A binder for this site on the ribonuclease VapC has to solve a problem of mixed chemistry. The surface is mostly helical, with leucines and phenylalanines lying among polar and acidic side chains, so greasy groups must be covered without stranding their polar neighbors. The starting point was a 78-residue minibinder. Every structure and binding effect described here was computed, and none was measured.

Target sequence: MIVVDTGPLVAAALSGDTNHNRCVELFTSLHLNAEQLIVPAFVVTEVCFLLEREGGPKLEAGFVRSLAVGDFVVAQADAAALDRIAELISKYADLPLGLVDASVVALAEQLGVQEIATLDRRHFSVVRPHHVNAFTLLP

Starting binder: QFTLARLTFENARRMLQRLMAKLEAAGDDPRAQRKFRRQLRRLFALAQNMPLSDRERAELERLDRRFDRLVARIARRQ

Co-folded model of the target and the binder:
Amino acid sequence: MIVVDTGPLVAAALSGDTNHNRCVELFTSLHLNAEQLIVPAFVVTEVCFLLEREGGPKLEAGFVRSLAVGDFVVAQADAAALDRIAELISKYADLPLGLVDASVVALAEQLGVQEIATLDRRHFSVVRPHHVNAFTLLP
Amino acid sequence: QFTLARLTFENARRMLQRLMAKLEAAGDDPRAQRKFRRQLRRLFALAQNMPLSDRERAELERLDRRFDRLVARIARRQ
């Protein structure tokens, strides 16, 4: 089980992205290992915004269809996760840790997930989760 | 399918070569050998279903024979 951030999804979707090949290979690897991919709902919204802007509505719709067929599992933040998100935003205000990144952390904690797919190694190296000493960052 | 639709033959070729190197480096670790062999079989299946040129298909067949030889060599060591 792996929690997925915005960066790798956008990079895999856009052939001109500097990290395109790394992220296509990452997701192929995770598929070969039958990994369950958890995408926070706030990440879905951010990916959709970026894909519509950078690649157009056909690419965006393709991503949404992939959610419908179960390529990714969309995770909603319940009240406990939202309380934790607010705490994380406040604790890391100077970083800053935004809503989307805080939701990745909070849902990883709630689900007991150590592995995060992200291109933002700086932010996710600084944040101290409750359930493990550090996240394992992919790729 | 979304991320798999982005997979190119060049991506798959590089991944196959890396996985075969990992399988060889696993030595006599049966859990690691089973893991890497399973991943290789799945990736060969994905690549076989891609729209490949004749040249790419010939390269995939060459990689498949290389995989068979690697598996046979490992079996002889055990």

Each mutant was compared with the parent sequence, meaning the best design up to that point.

The first replacement was F2I, in the binder's first helix, and the mutant was predicted to bind less favorably than the parent. F2 had rested against target A13, L59, G62, F63 and S66, with a backbone hydrogen bond to D71. Isoleucine gave these up and lay against target F27, H31, D71 and F72 instead, suggesting that a short, branched side chain could not stand in for the ring.

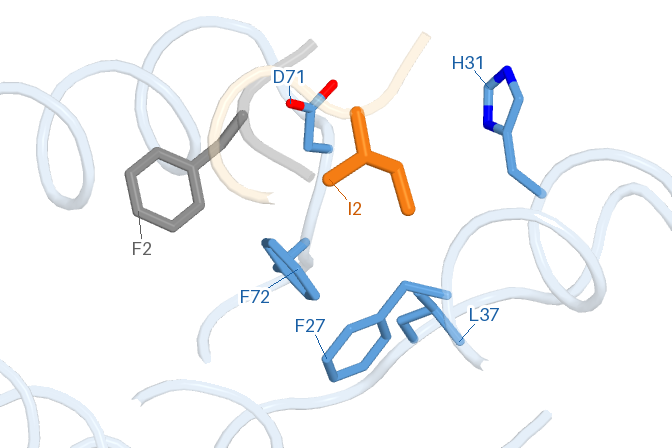
F2I near target F27, H31, D71 and F72, with the old side chain gray, the new one orange and target residues blue. Dashes in these pictures mark polar contacts in a single prediction; the text counts only contacts that most of the models share.

Following F2H, the binder was predicted to hold the target far less tightly. Histidine found no lasting contact, although binder L4 picked up target A12. A smaller, more polar ring was probably a poor match for this largely nonpolar patch.

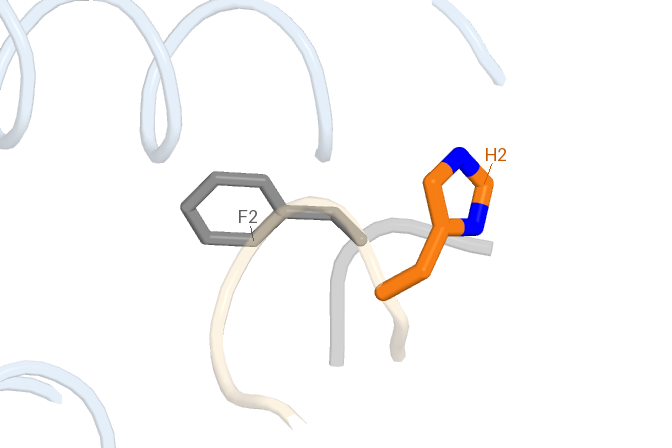
F2H, with the old binder laid onto the new pose and no target residue near enough to draw.

The F2Y mutant lost predicted affinity. Tyrosine touched only target H31 and S66, and the backbone bond to D71 disappeared. Its hydroxyl may have been difficult to bury where phenylalanine had sat, and F2 stayed.

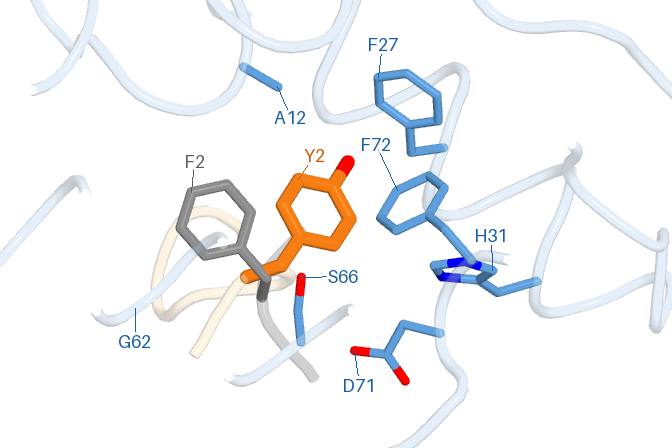
F2Y among target residues including H31, G62, S66 and D71.

With Q1N and F2W together, binding was expected to increase greatly. At the binder's tip, Q1 had only grazed target D71, whereas N1 hydrogen-bonded to it. W2 kept the backbone bond and target A13, F63 and S66, trading L59 and G62 for packing against L9, A12, D71 and F72. The broad indole plausibly filled the patch better, though the two replacements were not tested separately. Both entered the parent sequence.

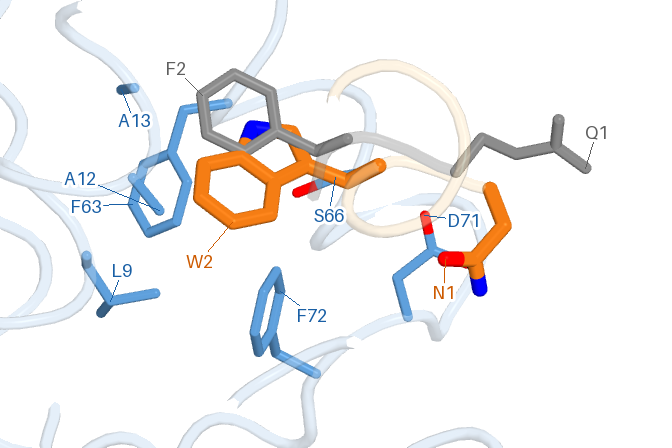
Q1N and F2W with target L9, A12, A13, F63, D71 and F72.

Given M15F, in the second helix, modelled binding dropped sharply. Phenylalanine touched the same target residues as methionine: E25, T28 and S29. Despite some new packing elsewhere, binder N11 lost its hydrogen bond to target N21, binder R14 its salt bridge to E25, and W2 its contact with A13. The rigid ring may have nudged its neighbors out of position.

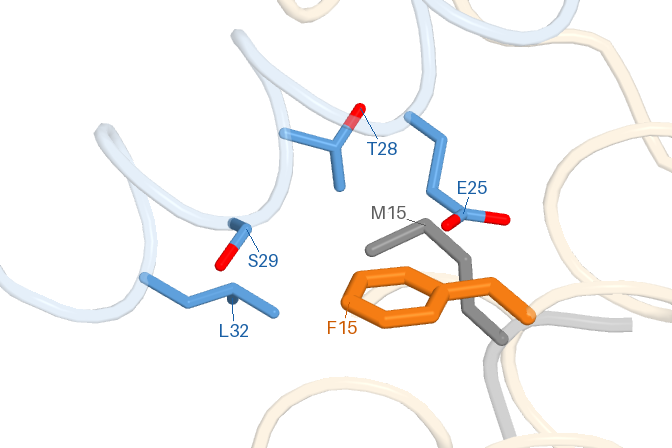
M15F beside target E25, T28, S29 and L32.

Honestly, the N1Y mutant looked like a long step backward in the predictions. Tyrosine leaned on target D71 without asparagine's hydrogen bond, and binder W2 stopped packing against that aspartate. A small polar group seemed better suited to this end of the chain.

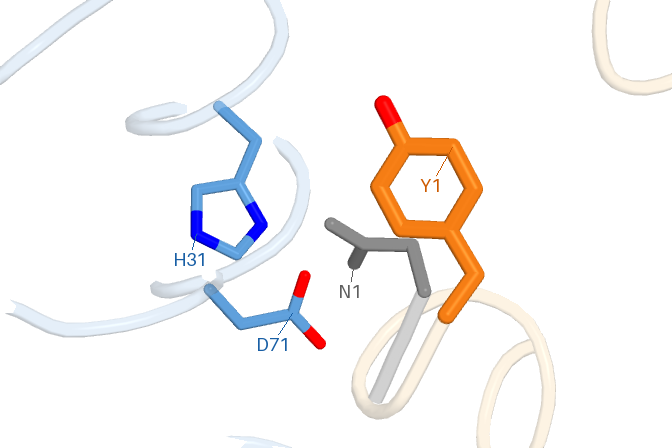
N1Y next to target H31 and D71.

In simulations, the mutant combining N11A, Q39H and L43W was predicted to bind far less favorably. In the parent, N11 had hydrogen-bonded to target N21, while in the third helix Q39 had bonded to target N33 and L43 had rested on target L32. The mutant could not be placed reliably on the target, so its contacts offered no explanation.

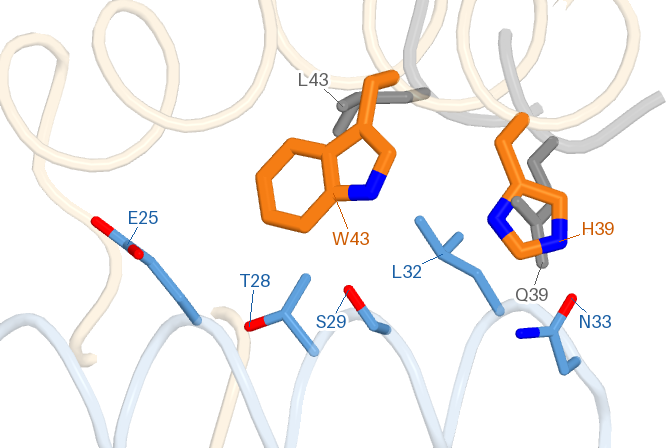
Q39H and L43W with target T28, S29, L32 and N33.

Following Q39M alone, tighter binding was predicted. Glutamine's hydrogen bond to target N33 gave way to methionine packing across S29, L32 and N33. Covering the target's leucine with a flexible, nonpolar chain apparently outweighed both that bond and the loss of binder W2's packing on D71. M39 joined the parent sequence.

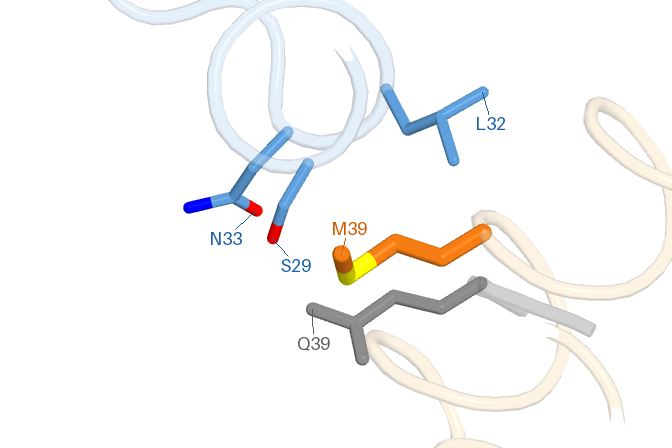
Q39M alongside target S29, L32 and N33.

The mutant carrying W2Y, T3L and L7H lost a great deal of predicted affinity. Y2 touched only target G62 and S66, abandoning tryptophan's hydrophobic partners and the backbone bond. L3 moved from target F27 and T28 to F72. H7, in the loop after the first helix, kept target T28, added a hydrogen bond to it and reached V24, but binder L4, R6 and N11 all shed contacts. Tyrosine was a natural suspect after F2Y, though it was not isolated here.

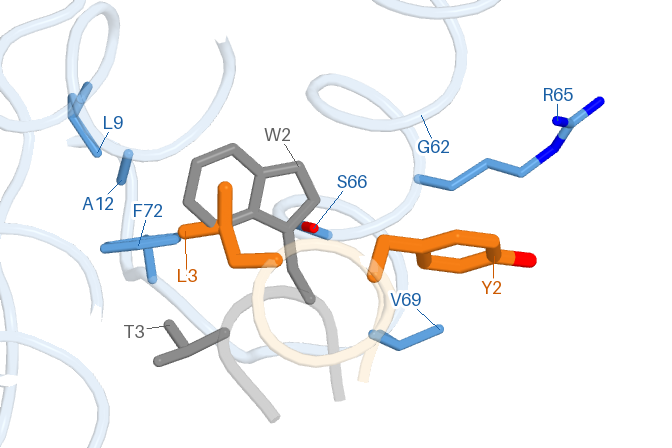
W2Y and T3L near target L9, A12, G62, S66 and F72.

With A21D in the binder's second helix, binding was expected to stay about level. Neither alanine nor aspartate engaged the target consistently, so the new charge presumably had little to act on. The parent kept its alanine.

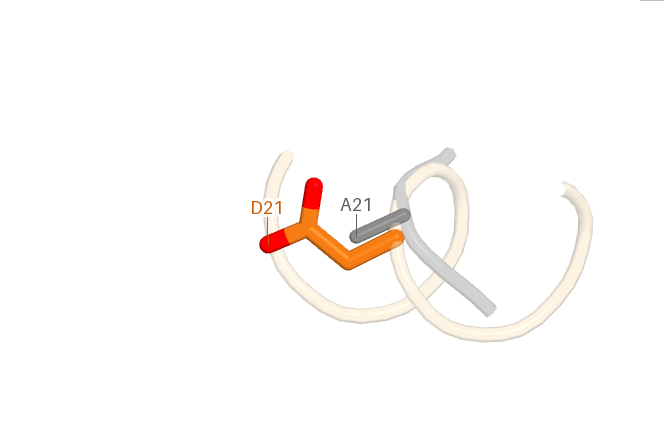
A21D on the binder, with no target residue close enough to show.

Given T3L and M39N, computed binding fell. L3 kept target F27 but exchanged T28 for F72. N39 hydrogen-bonded to target N33 and still touched L32, but let go of S29, and binder N11 lost a hydrogen bond to target E25. This fitted the earlier preference for methionine over an amide at position 39, though leucine may have shared the blame.

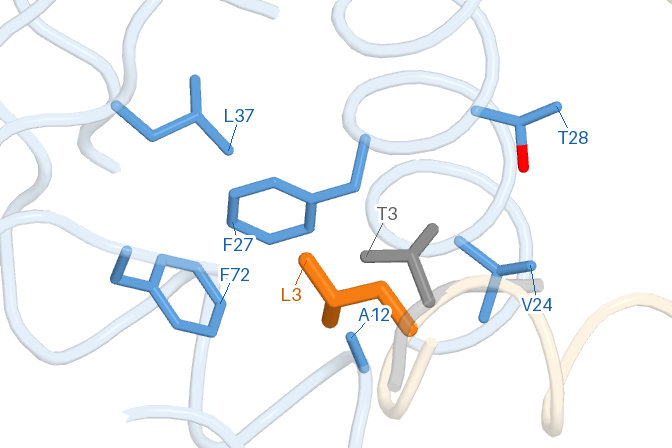
T3L among target V24, F27, T28 and F72.

Taken together, T3V, R6F and M15I looked like an improvement in the models. Valine, shaped like threonine but without the hydroxyl, kept target F27 and T28 and added V24. R6 had bonded to the backbone of target A12 and touched A13 and V24; F6 instead packed against A12, A13 and L59. I15 retained target E25 and T28 but not S29. Meanwhile, binder N1 switched its hydrogen bond from target D71 to H31, and W2 gained F27. Better nonpolar coverage was a likely cause, without credit to any single replacement. All three were carried forward.

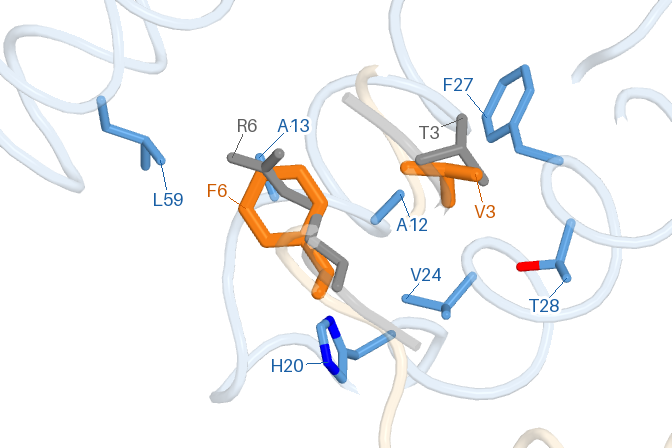
T3V and R6F with target A12, A13, V24, F27, T28 and L59.

In simulations, the mutant with R18N, L43W and L46Y was predicted to bind much less favorably than the new parent. Short, neutral N18 lost arginine's salt bridge to target E25. W43 spread from target L32 onto T28 and S29, and Y46 settled against L32, which leucine had only brushed. Yet binder W2 lost target L9 and A12, and N1 its bond to H31. The added bulk may have shifted the binder, or the missing charge may have mattered more.

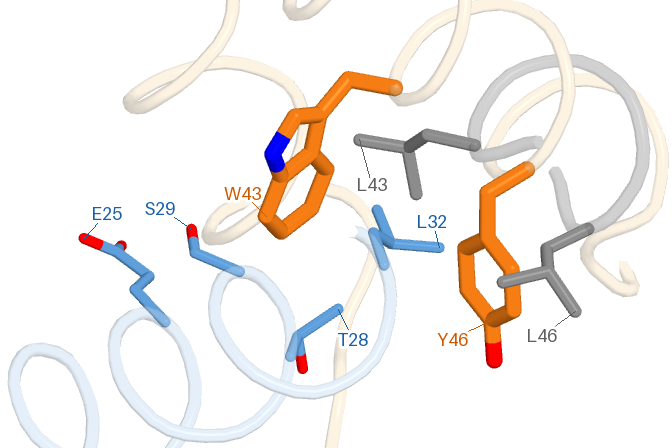
L43W and L46Y facing target E25, T28, S29 and L32.

Following L4N, in the first helix, the predicted grip was far weaker. Leucine had lain against target H31, while asparagine found no stable partner. Binder V3 also lost target V24, and N11 its bond to E25. The leucine's nonpolar surface probably helped seat this end of the binder.

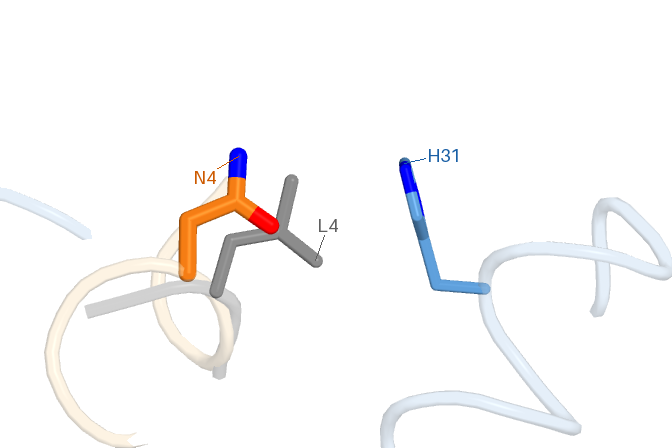
L4N near target H31.

The mutant with K35Y and R42H, both in the third helix, lost much of its modelled affinity. Y35 kept lysine's contact with target N33 and added a hydrogen bond. H42 still touched target L32 but lacked arginine's bonds to the backbone of H31 and L32, and binder V3, L4 and M39 lost packing too. Histidine was perhaps too short to reach those backbone carbonyls, although the pairing left the cause uncertain.

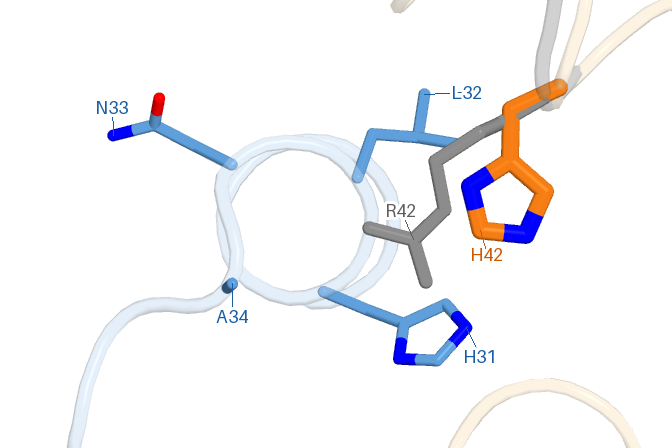
R42H with target H31, L32, N33 and A34.

With L46I, binding was expected to remain roughly unchanged. Both isomers only skimmed target L32, consistent with a position at the rim, and binder M39's loss of target S29 had no evident cost. L46 stayed.

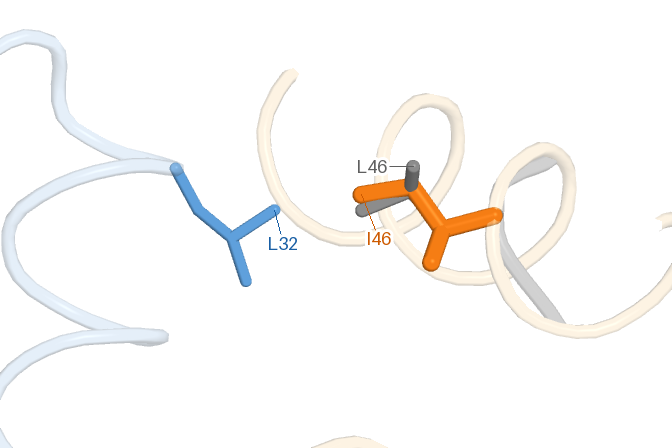
L46I beside target L32.

Given N11Q, R14L and R42K, predicted binding dropped. Q11 kept target N21 and V24 but lost E25, and L14 had no regular partner where arginine had formed a salt bridge with E25. K42 bonded to the backbone of target L32 but no longer to that of H31. Binder R18 gained packing on E25, while V3 and L4 lost contacts. The thinner polar network offered a plausible explanation, though not a single culprit.

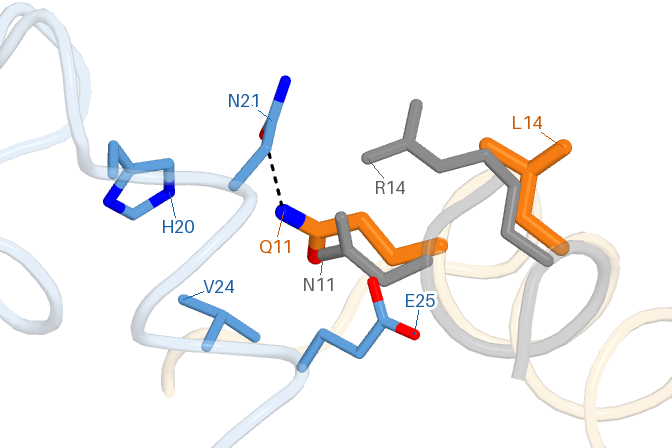
N11Q and R14L near target H20, N21, V24 and E25.

The best design overall therefore carried Q1N, F2W, T3V, R6F, M15I and Q39M. It was predicted to bind far better than the starting binder, with a confidently modelled interface.

Final binder: NWVLAFLTFENARRILQRLMAKLEAAGDDPRAQRKFRRMLRRLFALAQNMPLSDRERAELERLDRRFDRLVARIARRQ

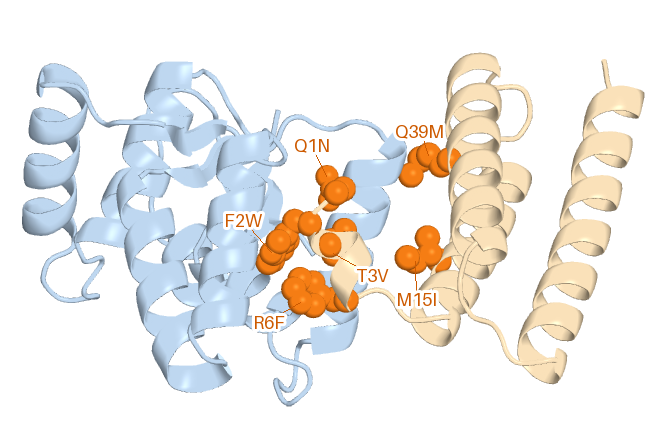
The final complex, with the target pale blue, the binder pale orange and side chains that differ from the start as orange spheres.

For this target, the predictions favored a large, mostly nonpolar aromatic at binder position 2, with tryptophan against target L9, A12, A13, F27, F63 and F72. Around it, they favored a small hydrogen-bonding residue at position 1, leucine at 4 against target H31 and, as a group, valine at 3, phenylalanine at 6 and isoleucine at 15. Flexible methionine at 39 suited target L32, with binder L43 alongside.

The favored designs also kept their polar contacts: binder N11 to target N21 and E25, binder R14 and R18 to E25, and binder R42 to the backbone of H31 and L32. Evidence for these came from combined replacements, so their individual worth remained uncertain.

The predictions argued against isoleucine, histidine or tyrosine at position 2, tyrosine at 1, asparagine at 4 and phenylalanine at 15, and more tentatively against leucine at 3 and tryptophan at 43. Above all, they favored replacements that covered the target's nonpolar surface while leaving the rest of the interface seated.